# Binder designs against a HicB-like antitoxin

The target is the HicB-like antitoxin of toxin-antitoxin system domain-containing protein from Staphylococcus delphini.

Target sequence: MKYHFYAVLQQEGTDYNVYFPDLPGVITCGSDIEEAVFMAQDALKGHLFVMEDDNDAIPRPSKFQELMNNLDTNEQLQLVTVETYQ

Starting minibinder sequence: EEEEEEEEEEEEEEEKKVQKEEALIKQLKNMYEFLKNNKALIGQRKAIRDIFREKFEKLLKVYEELEEETQEKFEKNIKELEKMLKELEKL

Modelled complex:
Amino acid sequence: MKYHFYAVLQQEGTDYNVYFPDLPGVITCGSDIEEAVFMAQDALKGHLFVMEDDNDAIPRPSKFQELMNNLDTNEQLQLVTVETYQ
Amino acid sequence: EEEEEEEEEEEEEEEKKVQKEEALIKQLKNMYEFLKNNKALIGQRKAIRDIFREKFEKLLKVYEELEEETQEKFEKNIKELEKMLKELEKL
Repeated sequence: MKYHFYAVLQQEGTDYNVYFPDLPGVITCGSDIEEAVFMAQDALKGHLFVMEDDNDAIPRPSKFQELMNNLDTNEQLQLVTVETYQ
Repeated sequence: EEEEEEEEEEEEEEEKKVQKEEALIKQLKNMYEFLKNNKALIGQRKAIRDIFREKFEKLLKVYEELEEETQEKFEKNIKELEKMLKELEKL
């Protein structure tokens, strides 16, 4: 299955904290944006794999506009695309 | 002999359980490292801790379904993550 979810990258000093508003508990970090995006993709893929295996309902991803107005000044959105195996 | 085909299917199911266990361990470690960094999401710490507990319970259920030889592979991880959960519950 192919999925698209927005991650929030929250800058903290030179590091980034990463979370997914629609998927509580999908959390990671990176030492720069490139690492943060890679870690976000990896975390999202693993989480969705477990959800699919458990037959959990996967929430509808929020739209950009729904998220943009709630960001702090040190946060930015990144669309993350992953594919689980089939 | 039909027993070989049944064994192959059991190995594939065991491999999928191993993959799931490894994914859960990685997710739990990521969450723990995130929560140790008290600079982020202080107001959401309880919610994240509750999700950590839920994922740890999933990990234990998968562990219990693994064959005994395979369980030995993850025993150290289970003990480490249990200690992490107990630490998080004190916060």

All structures and binding effects described here are predicted computationally rather than measured.

## Design 1

With p.Gln19Ile and p.Lys20Val in the binder's first helix, predicted affinity falls sharply, and no reliable complex emerges. In the starting reference, both residues lie against target Phe49, and Lys20 also meets Val50 and forms salt bridges with Asp53 and Asp54. Uncharged valine cannot replace those bridges, a plausible contributor.

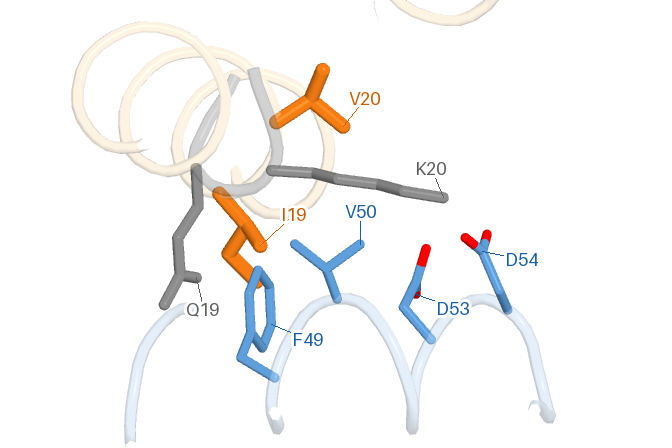
Edits p.Lys20Val and p.Gln19Ile on the reference pose, near target Phe49, Val50, Asp53 and Asp54 (old side chains gray, new orange, target blue). In every panel, a dashed line is a polar contact in that particular model; the text goes by what most predictions agree on, which may be fewer bonds.

## Design 2

The first-helix edits p.Lys16His and p.Met31Ile are predicted to improve binding. Binder His16 trades a salt bridge to target Asp53 for a hydrogen bond, and packs against Asp53 and Phe49. Its polar ring may suit this mixed acidic and aromatic patch. Binder Ile31 only grazes target Gly25, where methionine packed. This design becomes the reference.

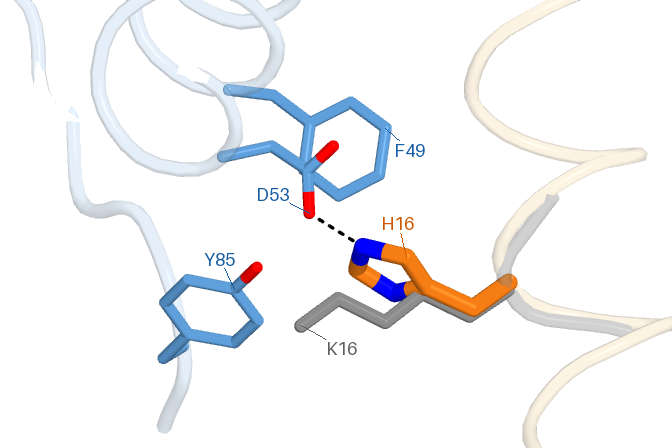
Edit p.Lys16His with target Phe49, Asp53 and Tyr85.

## Design 3

Combining p.Gln27Ile, p.Phe34Ile and p.Ile51Met makes the modelled interaction much weaker. Binder Ile27 cannot make glutamine's hydrogen bond to the target Gly46 backbone, Ile34 shifts from target Asn17 toward Thr28, and Met51 keeps its predecessor's partners. Binder Lys55 also loses its hydrogen bond to target His47. These losses may outweigh new contacts with target Phe49 and Asp15.

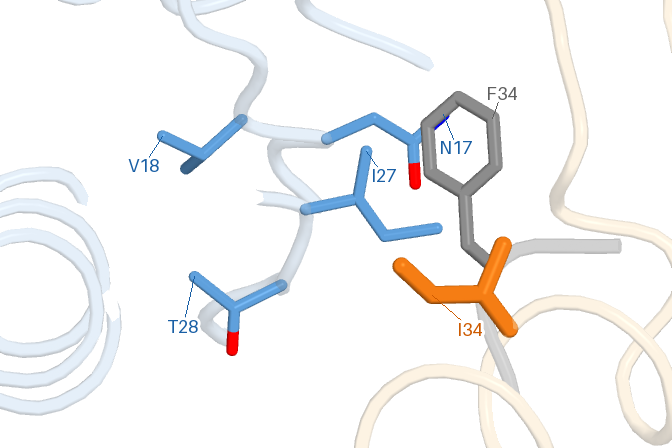
Edit p.Phe34Ile with target Asn17, Val18, Ile27 and Thr28.

## Design 4

After p.Leu28Met and p.Asn37His, predicted binding is essentially unchanged, and the reference stays. Neither first-helix position had a steady partner before, and binder His37 now merely brushes target Glu12.

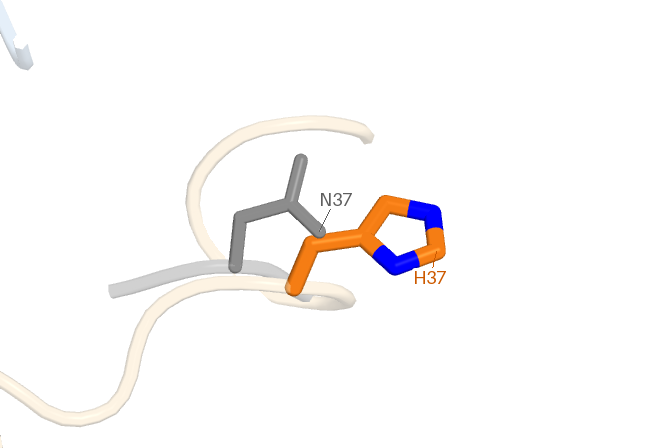
Edit p.Asn37His, with no target residue near enough to draw.

## Design 5

Together, p.Lys20Ser, p.Lys26Ala, p.Asn37Leu and p.Lys55Ala are predicted to impair binding severely, leaving no dependable pose. The lost lysines had paired with target Asp53 and Asp54 (Lys20), Asp42 (Lys26) and His47 (Lys55). The short replacements lack their reach and charge, which probably matters against this acidic surface.

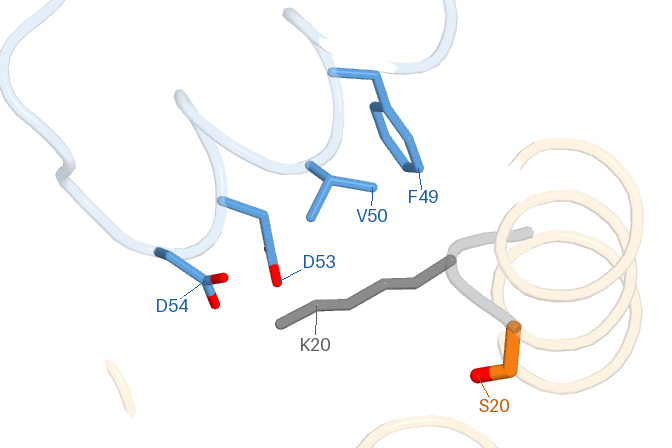
Edit p.Lys20Ser on the reference pose, with target Phe49, Val50, Asp53 and Asp54.

## Design 6

Predicted binding is greatly reduced by p.Lys20Asn, p.Leu24Thr, p.Lys26Asp and p.Ala40Met, and the binder's placement is uncertain. Besides removing the Lys20 salt bridges, the edits shrink the side chain covering target Val50 and put an acid where Lys26 paired with target Asp42. Lost packing and charge repulsion could both contribute.

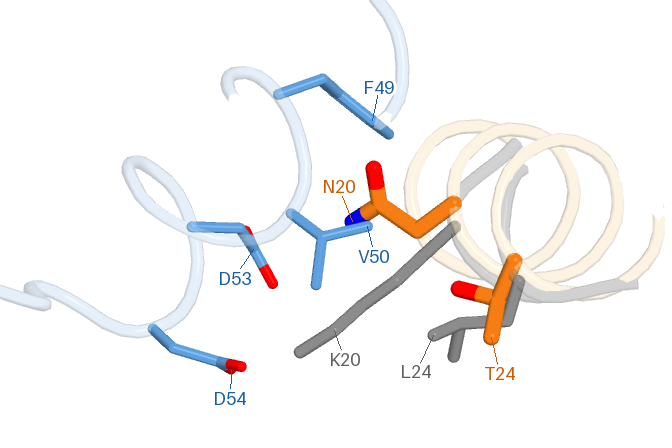
Edits p.Lys20Asn and p.Leu24Thr on the reference pose, with target Phe49, Val50, Asp53 and Asp54.

## Design 7

The edits p.Glu8Ala and p.Asn38Gln leave predicted affinity about level, and neither is kept. Binder position 8 has no steady partner. In the binder's loop, Asn38 only skimmed target Glu12 and Asn17, and Gln38 finds no lasting contact. Binder Ile31 settles against target Gly25 without evident benefit.

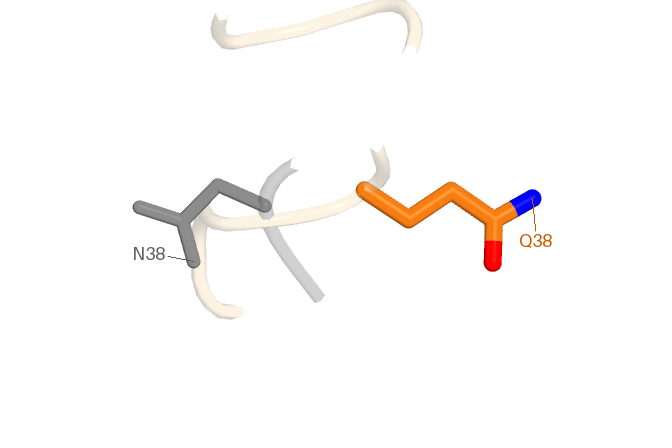
Edit p.Asn38Gln, with the old binder overlaid on the new pose and no target residue near enough to draw.

## Design 8

With p.Lys20Val and p.Phe34Ile, the modelled interaction gets weaker. Binder Val20 still touches target Phe49 and Asp53 but loses Val50 and the salt bridges, suggesting that packing here cannot replace charge. Binder Ile34 leaves target Asn17 and lies along strand residues Ile27, Thr28 and Cys29, and may share responsibility.

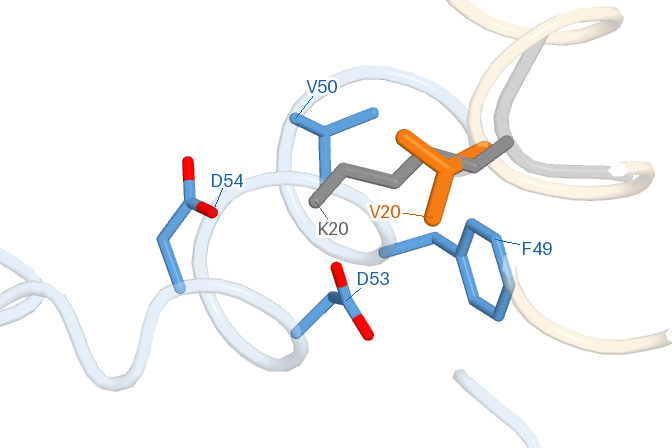
Edit p.Lys20Val with target Phe49, Val50, Asp53 and Asp54.

## Design 9

Predicted affinity rises with p.Glu2Thr, p.Glu10Lys, p.Asn38Gln and p.Lys46Arg, and all are carried forward in the new reference. Binder Gln38 now hydrogen-bonds to target Asn17, and Ile31 packs against target Gly25. The other edited positions make no steady contact. Since Gln38 brought no gain in design 7, context seems important; a less negative binder may better suit the acidic target.

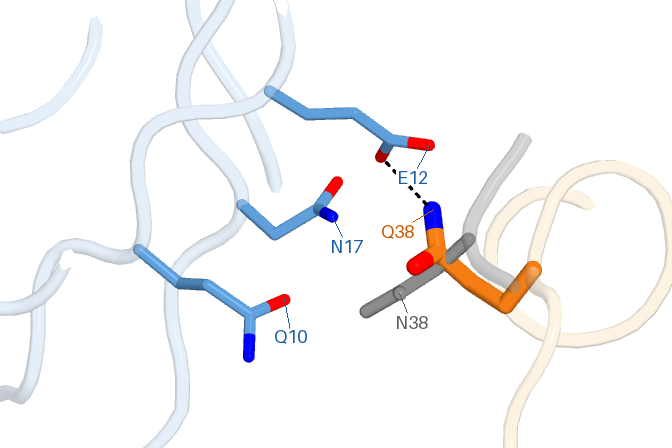
Edit p.Asn38Gln with target Gln10, Glu12 and Asn17.

## Design 10

With p.Glu21Ala, p.Gln27Gly and p.Leu28Met, predicted binding is effectively unchanged, so the reference stands. Glycine gives up binder Gln27's hydrogen bond to target Gly46 and its packing on His47, while binder Ala23 gains contact with Gly46. Binder positions 21 and 28 remain unengaged. Glutamine therefore appears dispensable in this combination.

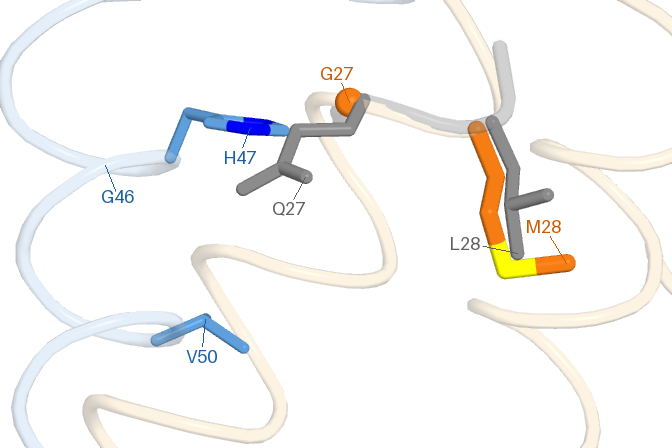
Edits p.Gln27Gly and p.Leu28Met with target Gly46, His47 and Val50.

## Design 11

The modelled interaction gets stronger with p.Glu6Thr, p.Gln19Met and p.Phe34Ala, which define the next reference. Binder Met19 keeps target Phe49 and also reaches Tyr85; its flexible, nonpolar chain suits aromatic neighbours. Binder Ala34 still meets target Ile27, while Thr6 has no steady partner. Binder Ile31 eases off target Gly25, and Gln38 gains a hydrogen bond to the target Thr28 backbone, perhaps given room by alanine.

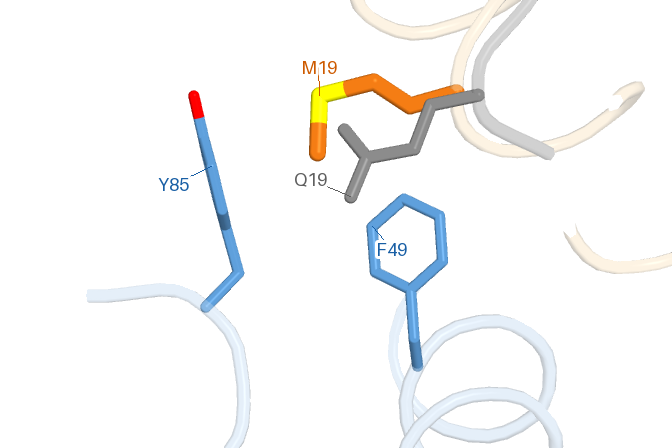
Edit p.Gln19Met with target Phe49 and Tyr85.

## Design 12

The pair p.Ile31Met and p.Lys39Asn is predicted to impair binding. Binder Met31 packs against target Ile27, whereas isoleucine grazed Gly25. In the binder's loop, Asn39 hydrogen-bonds to target Glu12, as the Lys39 backbone did. These contacts do not explain the decline, though losing positive charge near Glu12 might.

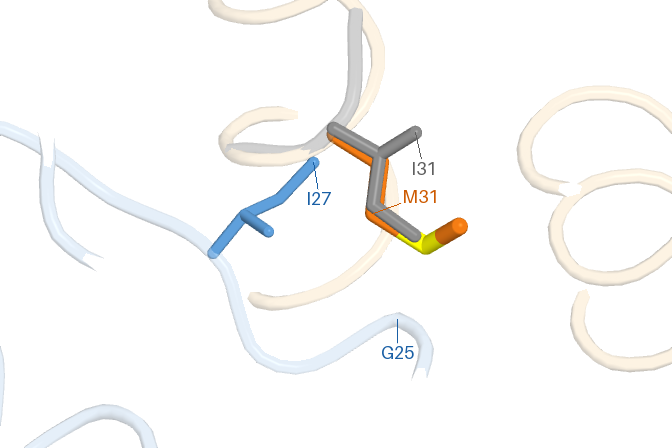
Edit p.Ile31Met with target Gly25 and Ile27.

## Design 13

Predicted affinity falls steeply with p.Gln38Met, p.Ile51Leu and p.Lys55Arg. Lacking an amide, binder Met38 rests on target Asn17 without the hydrogen bonds to Asn17 and Thr28. In the binder's second helix, Leu51 loosens from target Pro24 and Gly25, and Arg55 loses the hydrogen bond to His47. Binder Gln27 also stops packing on His47. Shape thus appears to matter even in conservative swaps.

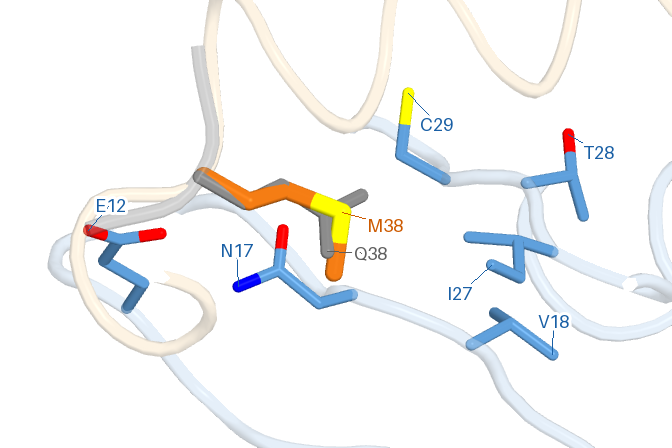
Edit p.Gln38Met with target Glu12, Asn17, Val18, Ile27, Thr28 and Cys29.

## Design 14

With p.Lys20Glu and p.Ala40Ile, predicted binding is strongly reduced, and no trustworthy pose is found. Glutamate would face target Asp53 and Asp54 with like charge, the likelier cause. Binder Ala40 only brushed target Gln10, though a cost from bulkier isoleucine cannot be excluded.

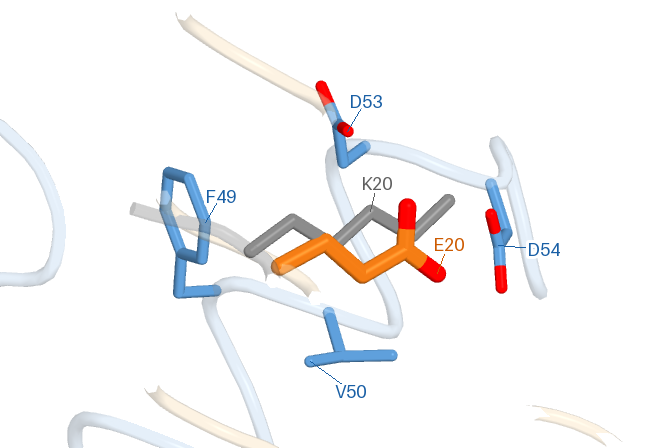
Edit p.Lys20Glu on the reference pose, with target Phe49, Val50, Asp53 and Asp54.

## Design 15

The second-helix edits p.Lys55Asn and p.Lys58Arg make the modelled interaction weaker. Binder Arg58 preserves the salt bridges to target Asp54 and Asp56, but the shorter Asn55 no longer reaches target His47. That missing hydrogen bond is the more probable explanation.

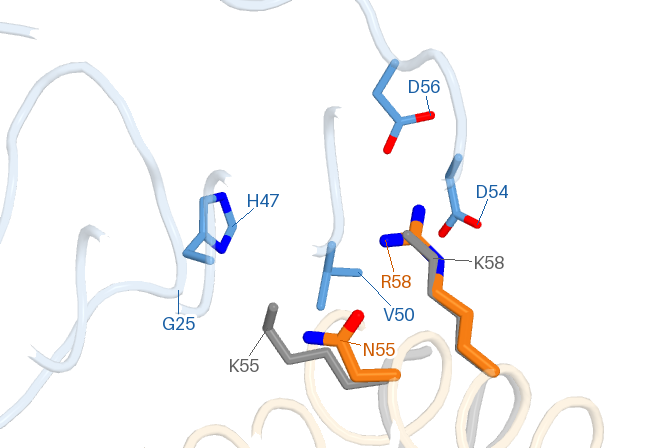
Edits p.Lys58Arg and p.Lys55Asn with target Gly25, His47, Val50, Asp54 and Asp56.

## Design 16

Predicted binding is reduced by p.Met19Val and p.Gln38Met. Binder Val19 retains target Phe49 but falls short of Tyr85, and Met38 again forfeits the hydrogen bonds to target Asn17 and Thr28. New packing of binder Asn30 against Thr28 apparently cannot compensate.

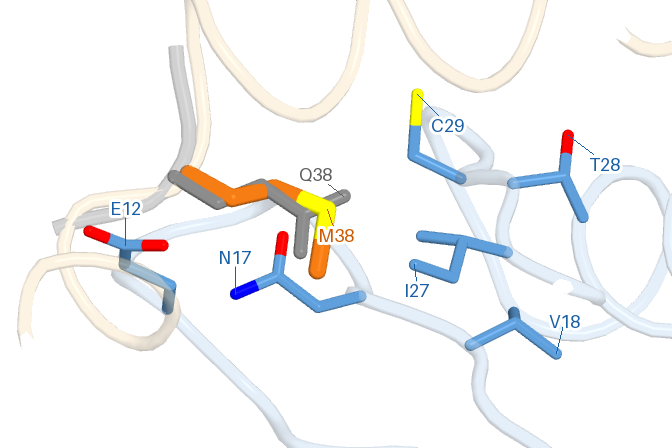
Edit p.Gln38Met with target Glu12, Asn17, Val18, Ile27, Thr28 and Cys29.

## Design 17

With p.Gln27His and p.Ala34Met, predicted affinity falls markedly. Binder His27 packs against target Ala43 and Gly46 without glutamine's hydrogen bond, and Met34 spreads across target Ile27, Thr28 and Cys29. Binder Gln38 loses its Thr28 bond and Asn17 packing, and His16 its Asp53 packing. As glycine was tolerated at position 27, crowding seems likelier than the missing glutamine bond alone.

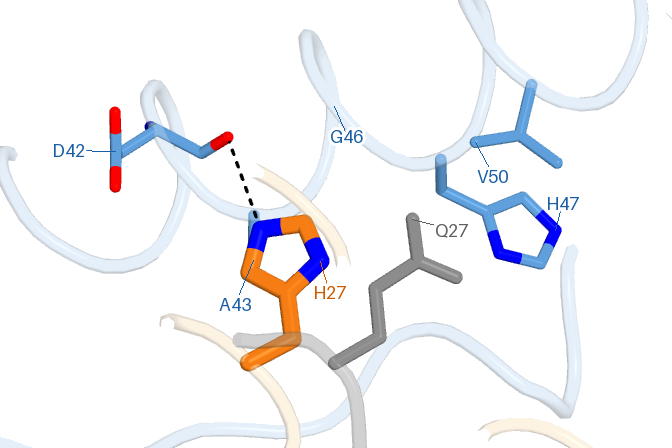
Edit p.Gln27His with target Asp42, Ala43, Gly46, His47 and Val50.

## Design 18

The combination p.Asn30Asp, p.Ala40Tyr and p.Ile51Val is predicted to impair binding. Binder Asp30 brings negative charge close to target Asp42, and the smaller Val51 keeps target Gly25 but loses Pro24. Binder Ala34 leaves target Ile27, and Gln38 loses its Thr28 bond. These costs seem to exceed the gains, which include a hydrogen bond from binder Tyr40 to target Asn17.

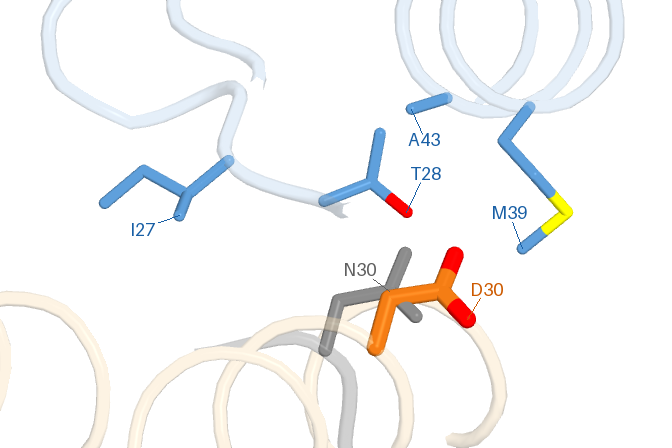
Edit p.Asn30Asp with target Ile27, Thr28, Met39 and Ala43.

## Design 19

After p.Ile51Ala and p.Lys55His, the modelled interaction is far weaker. Binder Ala51 loses target Pro24 and scarcely reaches Gly25, while His55 skims target His47 without a hydrogen bond. Binder Gln38 also loses its Thr28 bond. Both shorter side chains probably loosen the second helix's hold.

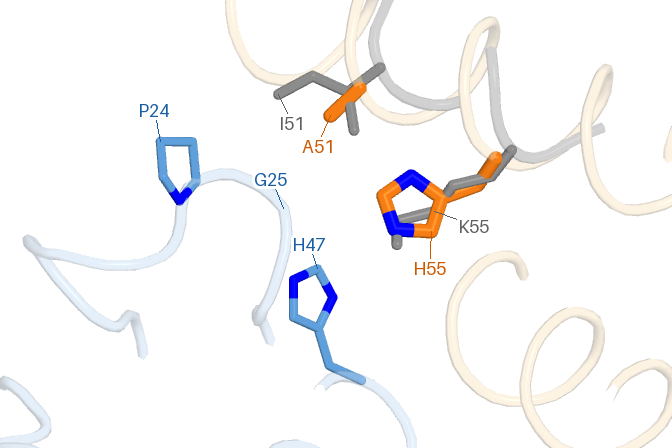
Edits p.Ile51Ala and p.Lys55His with target Pro24, Gly25 and His47.

## Final design and target preferences

Design 11 is the best overall, carrying the edits of designs 2, 9 and 11. Its predicted binding is greatly improved over the start, and its interface is modelled with confidence.

Final sequence: ETEEETEEEKEEEEEHKVMKEEALIKQLKNIYEALKNQKALIGQRRAIRDIFREKFEKLLKVYEELEEETQEKFEKNIKELEKMLKELEKL

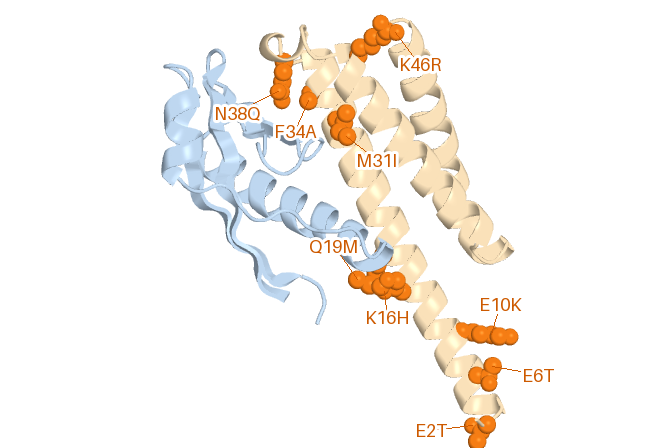
The final complex, with the target pale blue, the binder pale orange and side chains that differ from the start as orange spheres.

Because edits always came in groups, individual preferences are inferences. The predictions favor positive charge facing the target's acids: binder Lys20 at Asp53 and Asp54, Lys26 at Asp42, and lysine or possibly arginine at position 58 for Asp54 and Asp56. Every design replacing Lys20 has reduced predicted binding, as does every design replacing Lys55, the partner of target His47.

For packing, they favor binder His16 and Met19 around target Phe49, with methionine extending to Tyr85, along with Leu24 on target Val50 and Ile51 on target Pro24 and Gly25. Target Ile27 is covered by binder Ile48 and a small Ala34, while binder Gln38 supplies an amide for target Asn17 and the Thr28 backbone.

The predictions argue against acids at binder positions 20, 26 and 30, methionine at 38, and smaller or reshaped side chains at 51. They also disfavor isoleucine or histidine at 27 and isoleucine or methionine at 34, where added contacts with the target do not bring stronger modelled binding.